How can a binder grip a surface where charges, small polar groups and exposed backbone lie among scattered hydrophobic side chains? That is the problem posed by this site, mostly strands and loops, on a DUF1508 domain-containing protein from Bacteroidota. The binder is a nanobody. All structures and binding changes here are computed predictions, unconfirmed by measurement.

Target: MAKFVISKRTNGEFQFSLKDDSGKILLGSEGYTTHAAVKNGVESVKKNALIEAHIEKKESSNGKFFFNVKASNGQVVATSHLHDTDAHRAEIIEAIKEAEHAPVEDETV

Starting nanobody: QLQLVESGGGLVQAGGSMRLSCAASRNYGVFFDGWHRQAPGKQRELVAKIFVDGTYYADSVKGRFTISRDNTKNTVYLQMNSLKVEDTAVYYCAAHDALDEDDYWGQGTQVTVSS

This is the structural model for those sequences.
Amino acid sequence: MAKFVISKRTNGEFQFSLKDDSGKILLGSEGYTTHAAVKNGVESVKKNALIEAHIEKKESSNGKFFFNVKASNGQVVATSHLHDTDAHRAEIIEAIKEAEHAPVEDETV
Amino acid sequence: QLQLVESGGGLVQAGGSMRLSCAASRNYGVFFDGWHRQAPGKQRELVAKIFVDGTYYADSVKGRFTISRDNTKNTVYLQMNSLKVEDTAVYYCAAHDALDEDDYWGQGTQVTVSS
């Protein structure tokens, strides 16, 4: 089962990722200024991953497939790893709907 | 590898304006870490950055500089108005690669403000 990991970058900013059981990054985030903001970011992904209109499907500049999870205001709150096919991307889009209940491992506390 | 290319620097008279651009080499997994600068004999400092939860400006540039981004061009901009001699520095853009969790820097662009 995938889990969210909250961590601190070397520059002091907070970030989160959604990782699978092997530790592969499924979704990565931008930097956040506060611990409270990054926790809100995780909750935003849990909520918005369930909303198909908030999943922005894109082709990468190198010809692969990825997606962004967007908040209702249009901001990208998380970006996916690259997938070799549209079908693999679709599988991960479905799988991340389970992230609503994913555990959160906070490495900053 | 993610590459960042700054442009727009040069020589400008005090009181003038200049716009810097930083273009990323790809459209995926890139989060810009804003604009930084290093004046001669000084440490590199963060000048401006867009966060998910707000926008940061160094006190020395508030009201004069504006950061913006264009996600369709994978580019971040720094509009610099009312330039002062003290703004003379090499300006760098930085970005975080969310897929390898590492940071990348551009080569820098020189901004020189003459009195």

Numbering runs sequentially along each chain, without an antibody scheme. Each mutant edits the template, the best nanobody so far, and is compared with it.

## Exchanging aromatics

What does Y28W+F31Y+F51I do? Predicted affinity decreases sharply. In the template, Tyr28 lies against target Ser60, Asn62, Phe66 and Leu82, Phe31 against target Ser29, Glu30 and Thr79, and Phe51 against target Thr33. The mutant cannot be placed reliably, so its contacts offer no explanation.

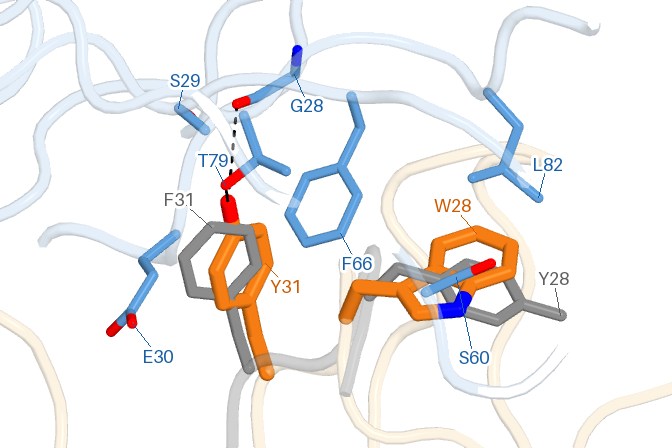
F31Y and Y28W near target Glu30, Phe66 and Leu82, with old side chains gray, new ones orange and target residues blue. Here and below, any dashes link polar atoms that lie close in one sampled model; the text goes by what most predictions agree on, which may be fewer bonds.

## Glycines and a tyrosine

How does Y28G+F51G+H96Y fare? It ranks far worse, with no dependable binding pose. The glycines remove rings that touch the target, a plausible cost, but the effect of replacing binder His96 cannot be separated out.

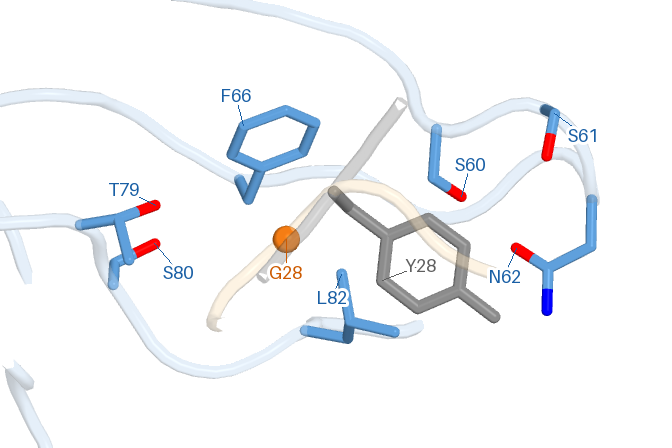
Y28G beside target Ser60, Asn62, Phe66 and Leu82.

## Polar positions

What about N27L+K49Y+D53Q? Predicted affinity decreases greatly, and the pose is uncertain. Leucine cannot reproduce Asn27's hydrogen bonds to the backbone of target Glu59 and Ser61, nor tyrosine Lys49's salt bridge to target Glu13. Either loss could matter.

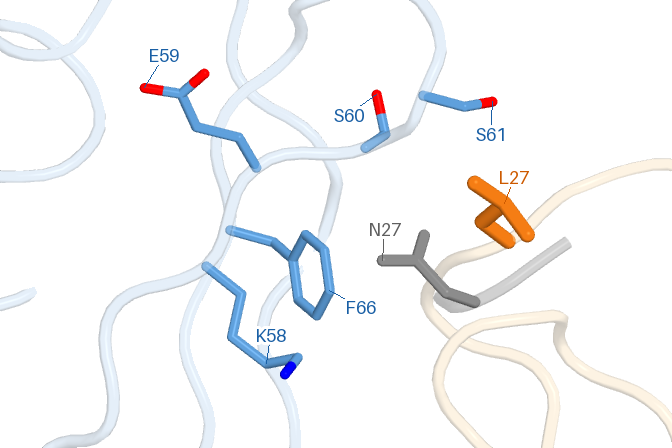
N27L beside target Glu59, Ser60 and Ser61.

## Tyrosine at 33

What happens with D33Y? The mutant ranks worse. Asp33 forms a salt bridge with target Arg9, despite the like charge of target Glu13 nearby. Tyr33 finds no steady partner, suggesting that the acid is useful in this template.

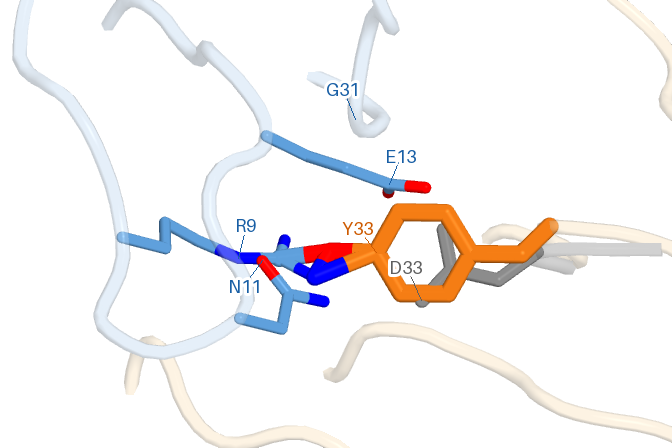
D33Y near target Arg9 and Glu13, with the old binder laid onto the new pose.

## An edit in each loop

How does G29H+V52A+H96Y compare? Predicted affinity increases, and this becomes the template. Gly29 only grazes the target, whereas His29 hydrogen-bonds to the backbone of target Ser80 and rests against its neighbours His81 and Leu82.

Ala52 trades packing against target Glu30 for target Tyr32 and gains a backbone-to-backbone hydrogen bond with target Gly31, perhaps because a smaller side chain allows a closer approach. Tyr96 stays against target Arg9 but shifts its hydrogen bond from target Gln15 to that same glycine's backbone. No edit can be credited alone.

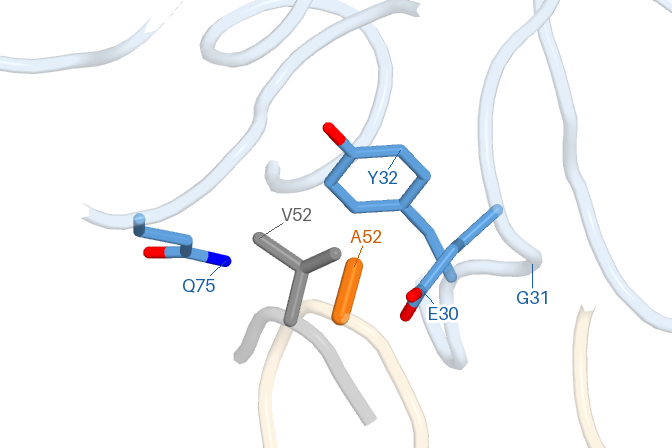
V52A among target Glu30, Gly31, Tyr32 and Gln75.

## Isoleucines and a proline

What follows from Y28I+H29P+Y56I? It ranks worse. Ile28 merely brushes target Phe66, where tyrosine packs broadly and hydrogen-bonds to target Asn62. Pro29 finds hydrophobic contacts but loses the bond to target Ser80. Neither residue at binder position 56 steadily meets the target.

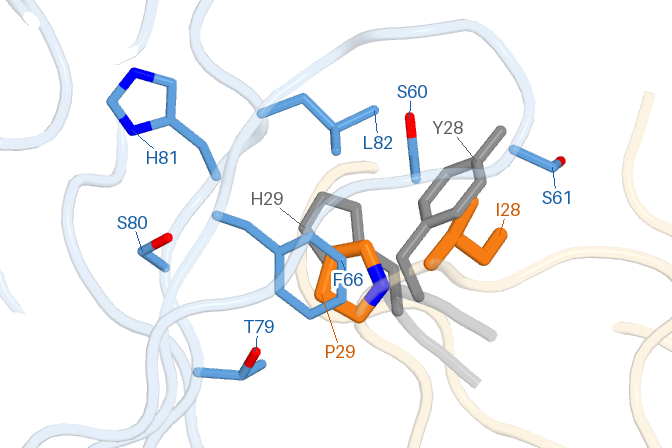
H29P and Y28I near target Phe66, Ser80 and Leu82.

## Glycine at 33

What does D33G do? Predicted affinity decreases steeply. The salt bridge to target Arg9 disappears again, this time without added bulk. Lost charge could explain both results at this position, and glycine may also loosen the binder's backbone.

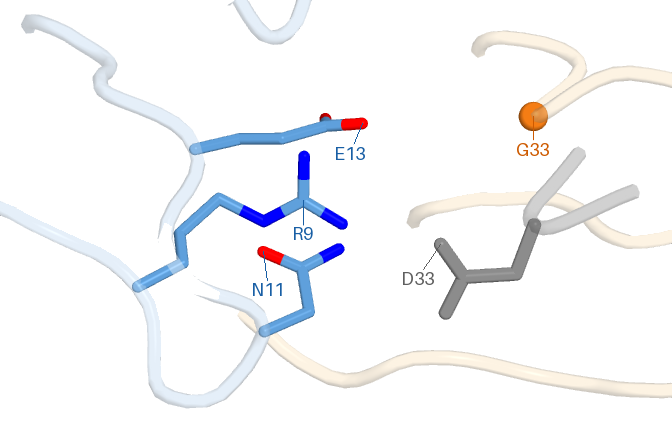
D33G near target Arg9, Asn11 and Glu13.

## Isoleucine at 28

How does Y28I fare alone? The design ranks worse. Of tyrosine's partners, isoleucine keeps only target Ser60, and neighbouring binder Asn27 loses its bond to the backbone of target Ser61. The long, hydroxyl-tipped ring appears to seat this whole stretch of CDR1.

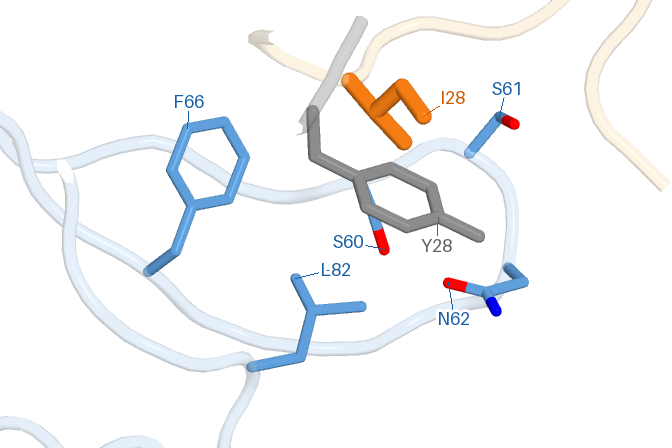
Y28I beside target Ser60, Asn62 and Phe66.

## A ring and two acids

What about F31G+D33R+D103T? It ranks far worse and yields no trustworthy pose. In the template, Asp33 and Asp103 both pair with target Arg9. Removing them and adding arginine probably turns attraction into repulsion, while glycine gives up Phe31's packing.

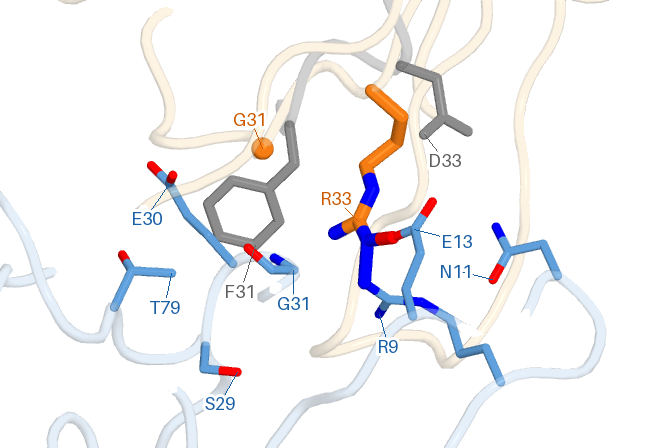
F31G and D33R near target Arg9, Glu30 and Thr79.

## Changing sizes

Where does Y28V+K49N+D53W land? Predicted affinity decreases sharply, leaving the pose unresolved. The template's Asp53 hydrogen-bonds to both backbone and side chain of target Thr33, a role tryptophan is unlikely to fill. The binder also loses Tyr28's ring and Lys49's charge.

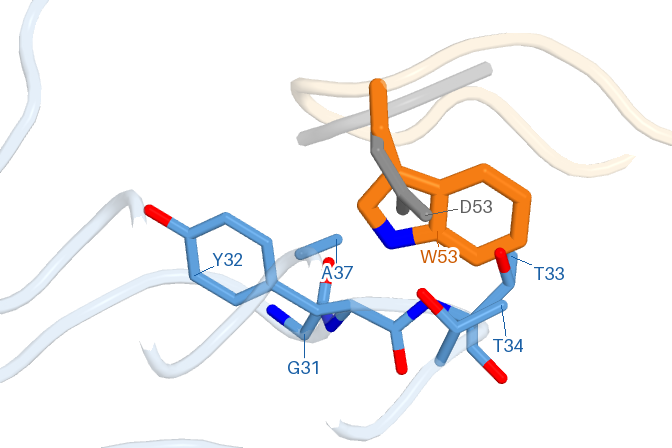
D53W near target Tyr32, Thr33 and Ala37, with the mutant laid onto the template's pose.

## Asparagine at 51

What happens with F51N? It ranks better and is carried forward. Phe51 simply leans on target Glu13 and Thr33, while Asn51 hydrogen-bonds to both, which may explain the gain. Binder Asp33 loses its salt bridge to target Arg9, so that pairing is evidently not always required.

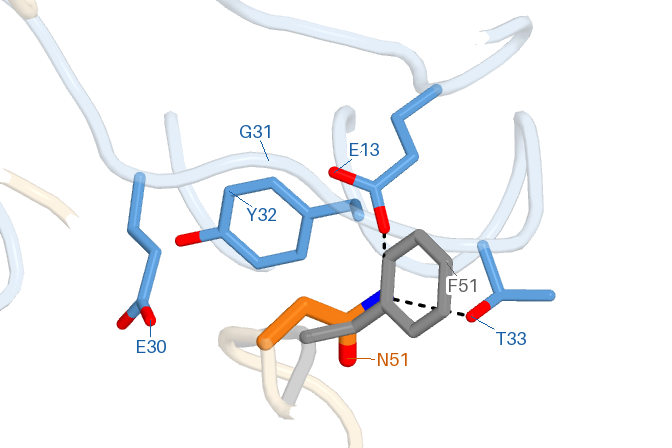
F51N beside target Glu13, Gly31 and Thr33.

## Nonpolar replacements

How does Y28I+N51F+A98P compare? Predicted affinity decreases. Ile28 retains only target Leu82, and Phe51 gives up asparagine's hydrogen bonds. Pro98 still meets target Gly28 but lacks alanine's backbone bond to target Gln15. Earlier single edits make both Y28I and N51F suspects.

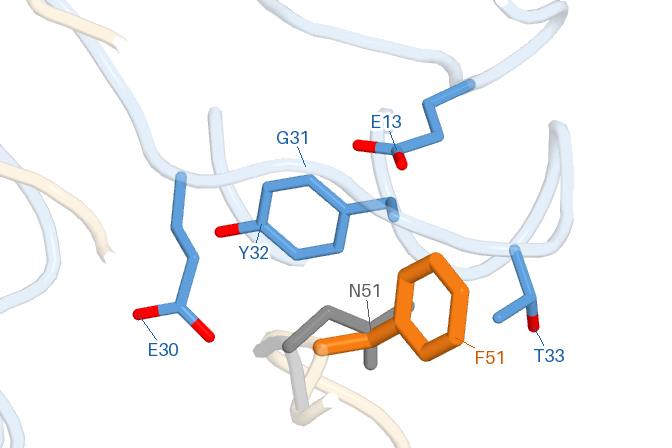
N51F near target Glu13 and Thr33.

## Proline at 29

What does H29P do alone? The mutant ranks far worse. Proline settles against target Phe66, Thr79 and Leu82 but cannot make histidine's hydrogen bond to the backbone of target Ser80. Binder Asn27 also loses bonds to target Ser61, suggesting that proline distorts the loop.

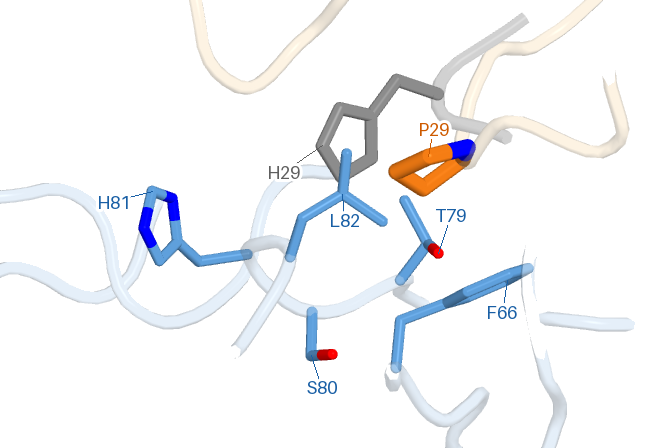
H29P among target Phe66, Ser80, His81 and Leu82.

## Prolines in two loops

And H29P+Y56I+A98P? Predicted affinity decreases. The prolines touch target Thr79 but forfeit hydrogen bonds to target Ser80 and Gln15, while Ile56 makes no lasting contact. The contacts do not clearly explain why the setback is smaller than with H29P alone.

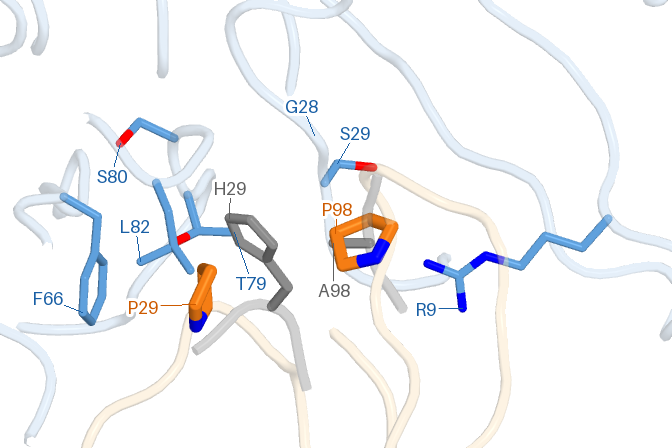
H29P and A98P near target Gly28, Thr79 and Ser80.

## Size, hydroxyl and charge

What comes of A52V+Y96F+D102K? It ranks far worse. Val52 and Phe96 both lose their predecessors' hydrogen bonds to the backbone of target Gly31. Lys102 drops a backbone bond to target Arg9 and may be repelled by it. Each edit's share is unknown.

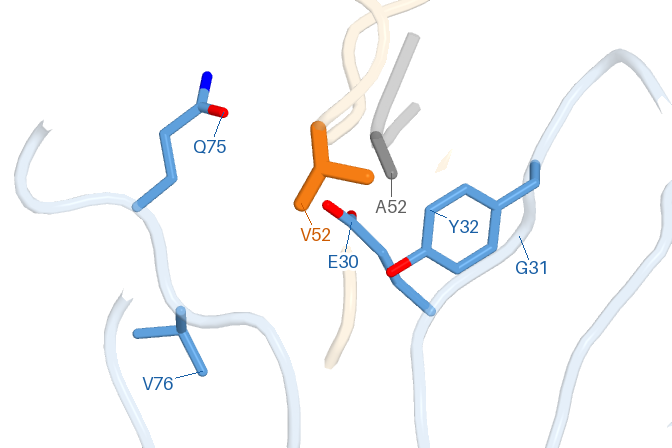
A52V among target Glu30, Gly31, Tyr32 and Gln75.

## Leucine, phenylalanine and proline

How does F32L+N51F+A98P fare? Predicted affinity increases, giving a new template. Phe51 exchanges hydrogen bonds for packing across target Glu13, Gly31, Tyr32 and Thr33, and Pro98 stays against target Gly28. Phe32 scarcely reaches target Glu30, and Leu32 has no steady contact.

The same N51F+A98P pair ranks worse alongside Y28I, so keeping Tyr28, adding Leu32 or both seem to matter. Direct contacts leave the gain largely unexplained.

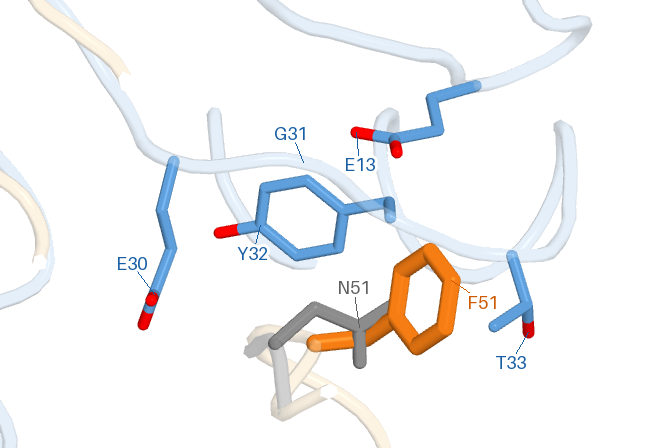
N51F beside target Glu13, Gly31, Tyr32 and Thr33.

## Redistributing hydrophobic groups

What does H29V+P98F+L99Q do? It ranks worse. Phe98 extends beyond proline's reach to target Ile25 and Thr79, but Val29 loses the bond to target Ser80, and Gln99 only skims target Ile25 and His81, where leucine packs. The losses apparently outweigh the new contacts.

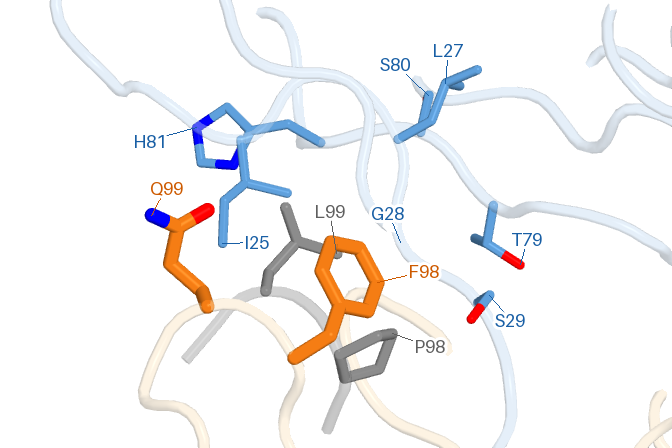
P98F and L99Q near target Ile25, Gly28, Thr79 and His81.

## What the target wants

The best design carries G29H+F32L+V52A+H96Y+A98P, with position 51 back to phenylalanine. It ranks far better than the start, and its interface is confidently predicted.

Its sequence: QLQLVESGGGLVQAGGSMRLSCAASRNYHVFLDGWHRQAPGKQRELVAKIFADGTYYADSVKGRFTISRDNTKNTVYLQMNSLKVEDTAVYYCAAYDPLDEDDYWGQGTQVTVSS

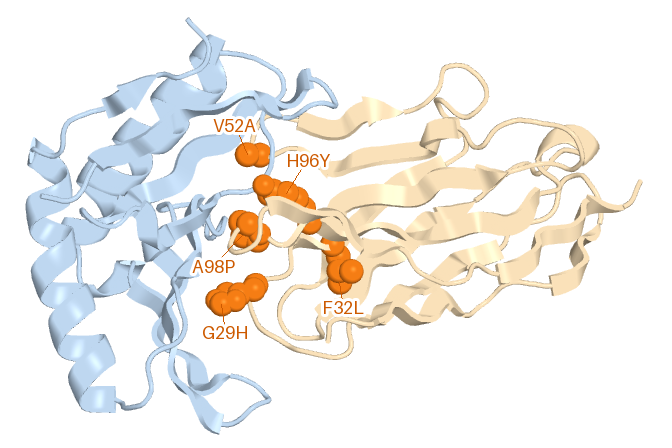
The final complex, with the target pale blue, the binder pale orange and side chains that differ from the start as orange spheres.

In CDR1, the predictions favor side chains that both pack and hydrogen-bond: Tyr28 by target Asn62 and Phe66, and His29 by target Ser80, each supported by a single edit. Asn27 adds bonds to the target's backbone, and Phe31 adds packing.

In CDR2, they favor small Ala52 beside target Gly31, Asp53 bonding to target Thr33 and Lys49 facing target Glu13, although this evidence comes from combined edits. Position 51 accepts an amide or a ring, depending on context. In CDR3, the favored design sets Tyr96 and acidic Asp103 against target Arg9, and hydrophobic Leu99 against target Ile25 and His81.

The predictions argue against isoleucine at binder position 28, proline at 29, and replacing Asp33 with glycine or tyrosine, even though its salt bridge does not persist. More tentatively, they favor keeping added positive charge away from target Arg9.